# Tuning a minibinder against a Cytophagia phosphopantetheine adenylyltransferase

The starting design is a 90-residue minibinder modelled with its first strand paired to a strand of the target, phosphopantetheine adenylyltransferase from Cytophagia, and its second helix lying alongside.

Target sequence: MKHRTAFFPGSFDPFTKGHEDIVLRALALFDEIVIGIGHNSSKSRYFSLEKMKEAIEKTFEGKPIRVVTYQNLTATVAKEVGARFIIRGLRNTTDFEYENSISQVNRHINEELETVFLITSPHLAPISSTIIRDLHRYGSSINQYLPYNLEEEQSN

Starting binder: MSKEEILITLDIKIKEGSEENRKETLEKAEKIAKEFGLKFKEKKGKNTYIYENKKGQQVIVHLRESKFYREERVEEMLELLKEYLKANIK

Structure prediction before any mutation:
């Protein structure tokens, strides 16, 4: 039987309700989804890799979803985890961002990988990791944008 | 009203140098799209085909000539399109 494993790569700093929406939509298509948290040596993370991995794993507890961290090429890691598909998420749909995303994927696809782009629900599209990091830096609560609790804030 | 709700985009590898394969692939994708109320809206560049329903929901098919083309992979991608539309339109 044909088993469909998909790889969903991203920095996920943090993983958001928008990313969750994409994963849940993708479960209609794939038997297993491997979420890959990419770490680039040229950029530091705002949130801990290990805490993020744990948070995502708890979010999808009981579902056919694995979480890995990686620093290698995305296509290499997808192959290592047995994926034949790469999921790319889009938050909005401007023609330029769209064409640029396809071009970037073309640089990393090998003969065994197929690419599917999924877009988040419109009410979740404003939720971006960059905006969430900025809000957190300025002391705003961010838990409303996350499918888990990443922080425990004290009043005052 | 905004018309940019894209439901799914497929990047489908097709046979290099074959206009017949391109046409056959598009015909199959269009047939599936029509089953779910989507009509051809526009072509962007040489490789991007947009289908849209009356609600402004879109499917995008991007065709890429590739030495890694395989007919069974095209059929699998078209089946993914059909499965996704079943889950998300009705």
């Amino acid at each position: 039987m044909k088993h469909r494993t998909a790889f969903f790569p991203g920095s996920f700093d943090p993983f958001t309700k928008g990313h969750e929406d994409i994963v849940l939509r993708a479960l209609a298509l794939f038997d297993e989804i491997v979420i890959g948290i990419g770490h680039n040596s040229s950029k530091s993370r705002y949130f801990s890799l290990e805490k993020m991995k744990e948070a995502i794993e708890k979010t999808f507890e009981g579902k056919p979803i694995r979480v890995v961290t990686y620093q290698n090429l995305t296509a290499t890691v997808a192959k290592e985890v047995g994926a034949r598909f790469i999921i790319r998420g889009l938050r909005n749909t401007t023609d330029f961002e769209y064409e640029n995303s396809i071009s970037q994927v073309n640089r990393h696809i090998n003969e065994e990988l197929e690419t599917v782009f999924l877009i988040t629900s419109p009410h979740l599209a404003p939720i971006s990791s960059t905006i969430i990091r900025d809000l957190h830096r300025y002391g705003s609560s961010i838990n409303q944008y996350l499918p888990y609790n990443l922080e425990e804030e004290q009043s005052n | 009203m905004s018309k940019e709700e894209i439901l799914i985009t497929l990047d489908i590898k097709i046979k290099e140098g074959s206009e017949e394969n391109r046409k056959e692939t598009l015909e199959k994708a269009e047939k599936i799209a029509k089953e779910f109320g989507l009509k051809f809206k526009e072509k962007k560049g040489k490789n991007t085909y947009i289908y849209e329903n009356k609600k402004g929901q879109q499917v995008i098919v991007h065709l890429r000539e590739s030495k890694f083309y395989r007919e069974e992979r095209v059929e699998e991608m078209l089946e993914l399109l059909k499965e996704y539309l079943k889950a998300n339109i009705k």

Residues belong to the binder unless labelled as the target's. The backbones of T9 and D11 hydrogen-bond to target F117 and T115, while I8 and L10 rest on target V116. On the second helix, L80 and Y84 cover target L29, and E76 and E83 form salt bridges with target R84 and R4, respectively.

All structures and effects come from computation, and none has been measured. Each candidate is built on, and compared with, the best design so far, called the template.

## The paired strand and its neighbours

T9W+K13Y+L80F+Y84D is flagged as probably much looser than the template. No reliable bound structure emerges, so only the old contacts offer clues. Tryptophan may crowd the space by target Y98 and F117, tyrosine cannot keep K13's salt bridge to target E114, and F80 and D84 bring bulk and charge to the greasy patch around target L29.

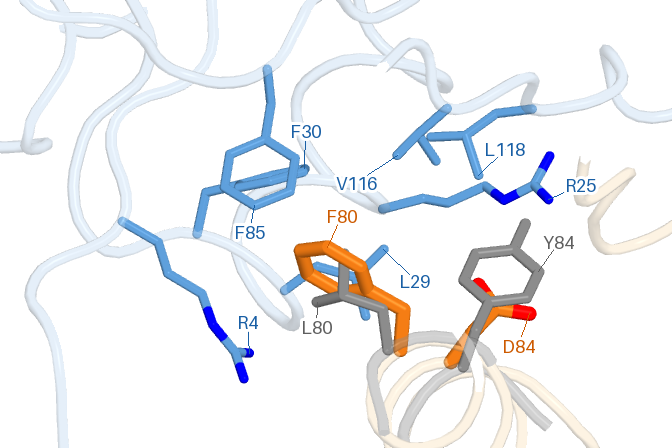
L80F+Y84D near target L29, F85 and L118, with old side chains gray, new ones orange and target residues blue. The close-ups each come from a single predicted structure, whose polar contacts are dashed; the discussion ignores those that don't recur across predictions.

Against the template, L7F+K44Y+F68I+E76Q loses heavily on predicted affinity. Its placement is also uncertain. The changes remove the charges that paired K44 with target D95 and E76 with target R84, and reshape loop residues beside target L118 and E111. Their effects cannot be separated.

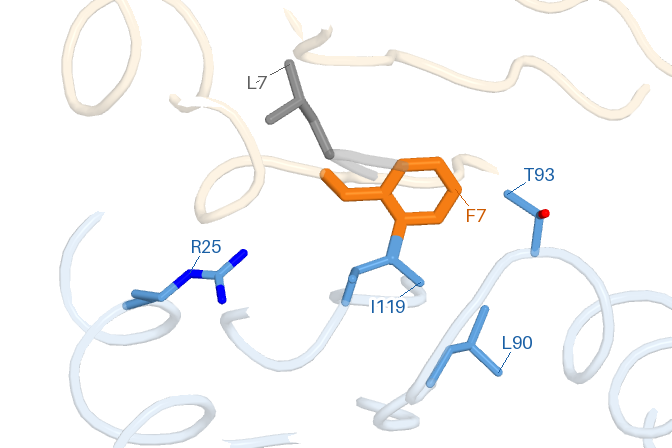
L7F with target R25, L90, T93 and I119.

All told, I6S+L7M+R70K+R73L is predicted to bind about as well as the template, which stays. The small serine only grazes target T93 and I119, where I6 packed, and positions 7 and 70 remain marginal. L73 leans on target E114, giving up a salt bridge to target E112 but also a positive charge near target R84. These effects may cancel.

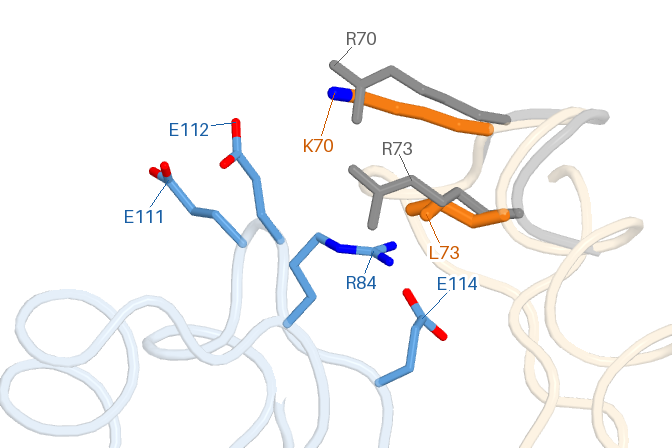
R73L+R70K with target R84, E111, E112 and E114.

With T9V+R73Y, binding is expected to increase, and this candidate becomes the template. Valine, a good strand former, keeps the backbone pairing and the packing on target Y98 and F117, so threonine's hydrogen bond to target Y98 appears dispensable. Y73 lies against target R84, where arginine met a like charge. Elsewhere, R64 and S66 gain contacts with target I109, and K13 loses its salt bridge. Either change could account for the gain.

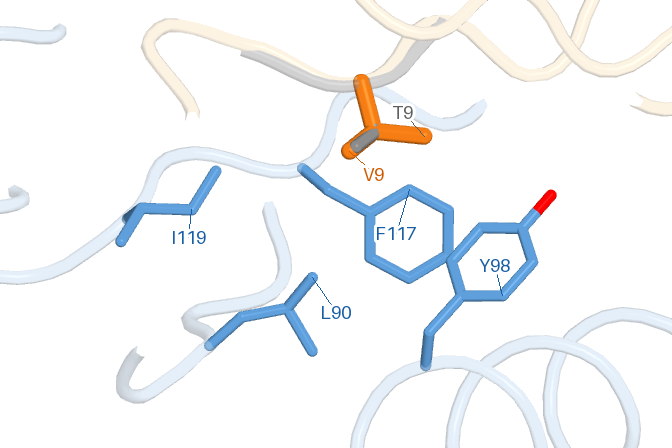
T9V with target L90, Y98, F117 and I119.

## The second helix and the sheet face

F68D+V74S+E76F+M77F renders the binder far less potent in the prediction. The complex cannot be modelled with confidence. D68 puts an acid beside target E112, F76 cannot keep the salt bridges to target R4 and R84, and a rigid ring may fit poorly where M77 nestled against target F85, E114 and V116. V74 had no stable contact.

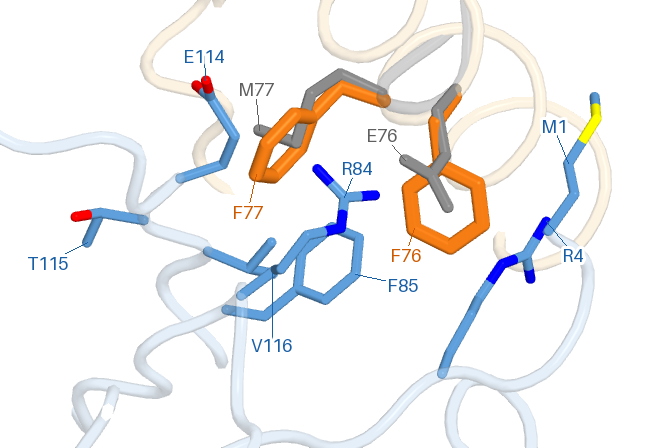
M77F+E76F, overlaid on the template's pose, with target R4, R84, F85 and V116.

For L10Q+R64L, the computed direction of binding is sharply downward. Again no dependable pose results. Glutamine places a polar group where L10 met the nonpolar target V116. Leucine cannot reproduce R64's hydrogen bond to target N106 and may not reach target V105 and I109.

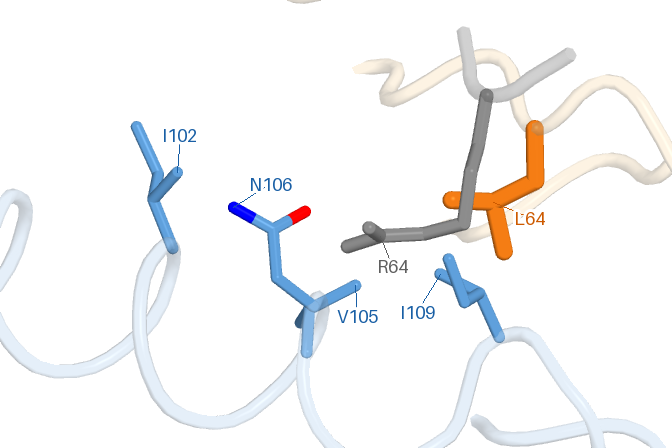
R64L with target I102, V105, N106 and I109.

E4K+H62N+Y73R+E83L is flagged as probably tighter than the template, and replaces it. The restored R73 is again close to target R84, but now forms a salt bridge with target E114, as K13 does once more. N88 gains a hydrogen bond to target R25. L83 trades the salt bridge to target R4 for light contact that includes target A28 and L29, N62 loses the packing on target I102, and K4 makes no lasting contact. The new pairings with target E114 may outweigh the losses.

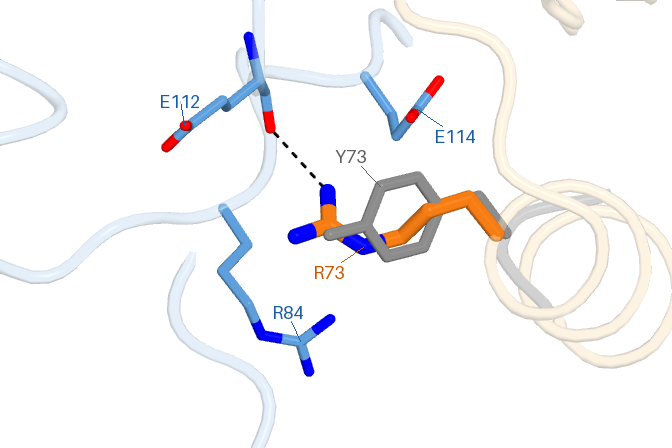
Y73R with target R84, E112 and E114.

Against the new template, I6M+E76L loses by a wide margin on predicted affinity. M6 leaves target T93 and I119 and only brushes target R25. L76 still packs on target F85 but cannot pair with target R4 and R84, while L10 and M77 slip off target V116. Since serine was tolerated at position 6, the lost acid is the likelier cause.

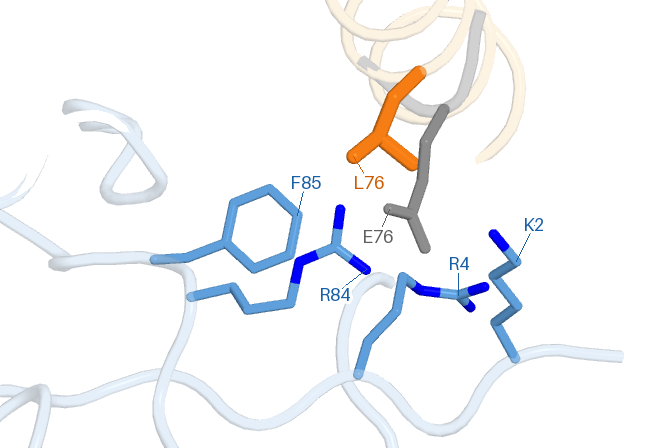
E76L with target K2, R4, R84 and F85.

## Polar contacts and peripheral positions

All told, K13Q+I60V+R64M+F68N is predicted to bind more weakly. Q13 reduces the salt bridge with target E114 to a hydrogen bond, and M77 loses target V116. V60 newly packs on target F96, M64 on target Q104 and R107, and N68 hydrogen-bonds to target E111. These additions apparently fail to compensate.

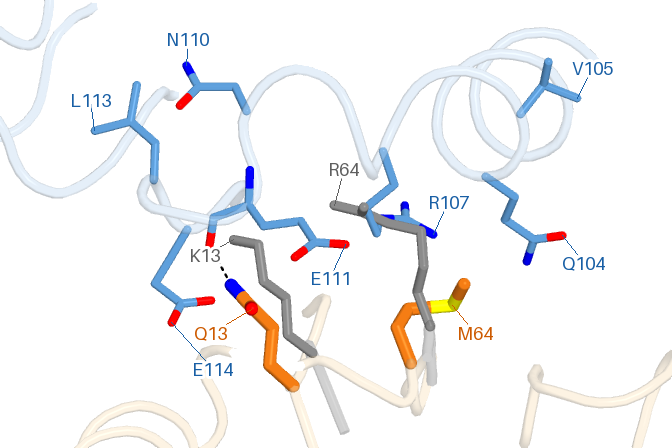
K13Q+R64M with target Q104, R107, E111 and E114.

With E5L+E76Y, binding is expected to decrease steeply. The model finds no convincing arrangement of the chains. E5 had no regular target contact, so suspicion again falls on position 76, where a neutral ring replaces the carboxylate that paired with target R4 and R84.

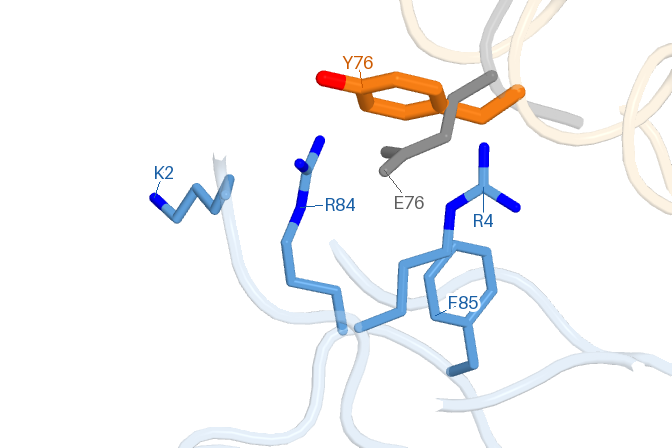
E76Y with target K2, R4, R84 and F85.

I12V+K54E leaves the binder's predicted potency essentially unchanged, and is not carried forward. Neither position holds a contact with the target before or after, which probably explains why a shorter side chain and a reversed charge matter so little.

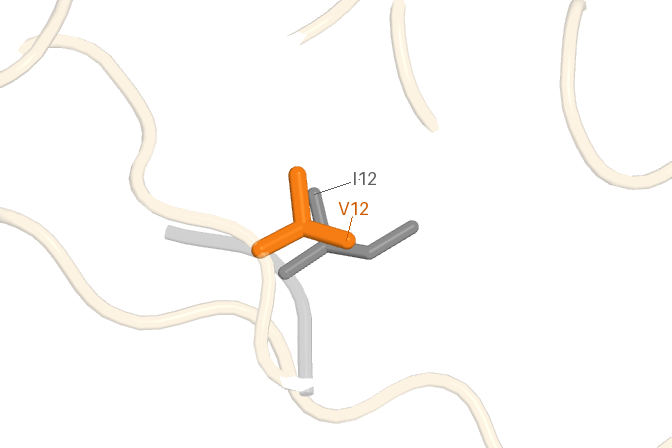
I12V, with no target residue near enough to be drawn.

## The patch around target L29

For T48S+F68L+R73A+L80A, the computed direction of binding is strongly downward. L80 packed on target R4, L29, F30 and F85, whereas alanine only skims target R4 and L29, probably leaving a hollow. A73 loses the salt bridge to target E114, although uncharged residues were tolerated there earlier. L68 still packs on target E111, and S48 makes no stable contact.

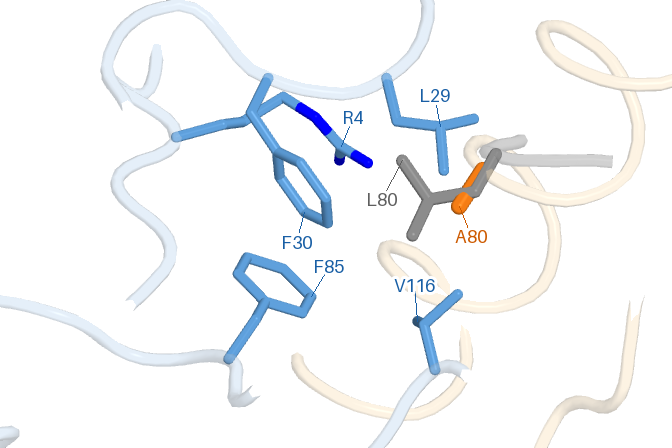
L80A with target R4, L29, F30 and F85.

E24K+K43I+Q57R+Y84V is flagged as probably tighter, and becomes the template. Positions 24, 43 and 57 have no sustained target contact in either form. V84 keeps target L29 but releases target R25 and L118, while E76 and L80 lose target R4 and N88 loses target R25. The contacts do not explain the gain.

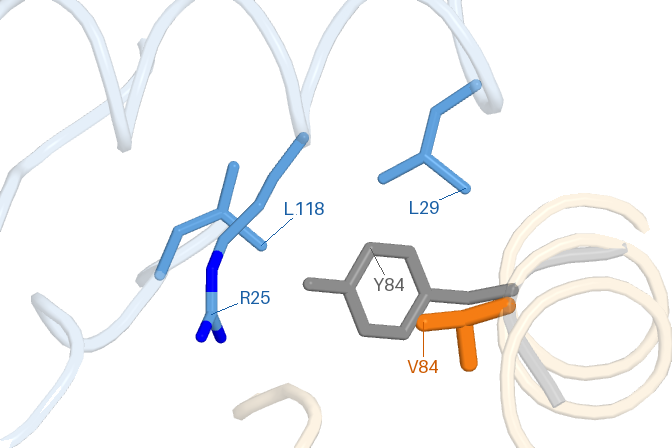
Y84V with target R25, L29 and L118.

Against this template, F68H+L80M loses on predicted affinity. H68 packs on target E111 as phenylalanine did. M80 keeps target F30 and F85 but loses target L29, suggesting that branched leucine fills this site better than a slender, flexible chain. The histidine may also contribute.

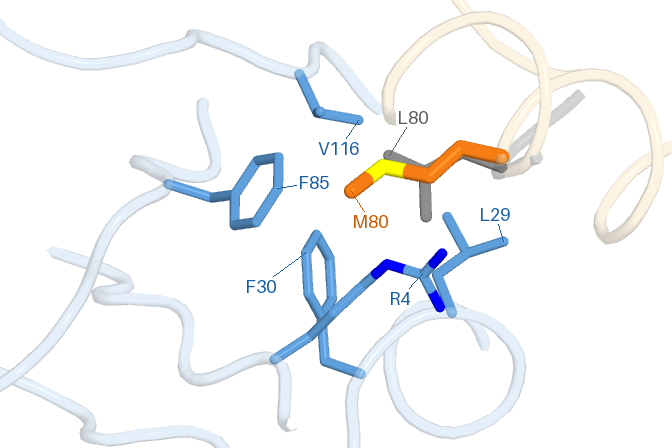
L80M with target L29, F30 and F85.

All told, L7Q+V84A is predicted to bind no differently, and the template is kept. Position 7 still makes only glancing contact with target L118, and A84 retains just a light touch on target L29. Elsewhere, E76 gains a salt bridge to target K2 and R64 a hydrogen bond to target N106, which may offset the lost packing.

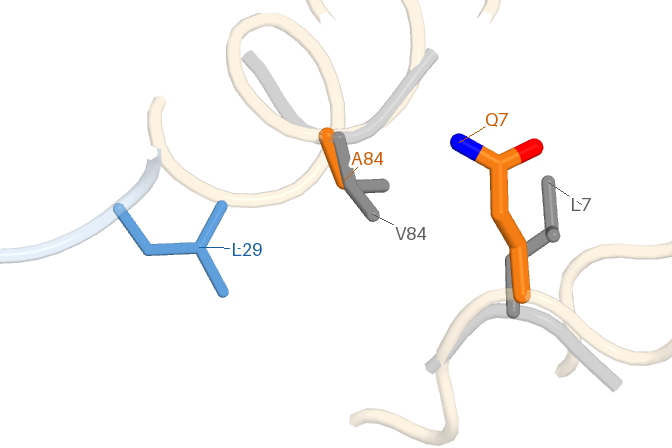
L7Q+V84A with target L29.

## The final design

The best design overall is the template produced by E24K+K43I+Q57R+Y84V. It carries E4K+T9V+E24K+K43I+Q57R+H62N+E83L+Y84V relative to the start, has a confidently modelled interface, and is predicted to bind far more strongly than the starting design.

Final binder: MSKKEILIVLDIKIKEGSEENRKKTLEKAEKIAKEFGLKFKEIKGKNTYIYENKKGRQVIVNLRESKFYREERVEEMLELLKLVLKANIK

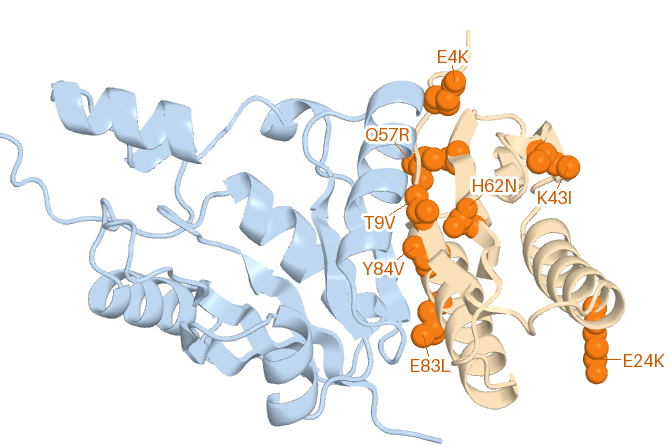
The final complex, with the target pale blue, the binder pale orange and side chains that differ from the start as orange spheres.

## What the target wants

No change was tried alone, so the preferences at individual positions are inferences. The predictions favor a strand paired through V9 and D11 with target F117 and T115, with a compact residue at position 9 and aliphatic I8 and L10 on target V116. On the second helix, they favor flexible M77 against target F85 and V116, and leucine at position 80 against target L29, F30 and F85. L83 and V84 border this patch, and position 84 needs little bulk.

Among charged residues, the predictions favor glutamate at position 76, facing target R84: every candidate that replaces it fares far worse. Lysine at position 13 suits target E114, while position 73 accepts several kinds of side chain. F68, on target E111, is best kept, since it is replaced only in losing candidates, though always alongside other plausible causes.

The changes to avoid are neutralizing position 76, resizing L80, crowding the paired strand, and putting polar or charged groups at positions 10 and 84. Extra peripheral contacts do not appear to make up for a disturbed core.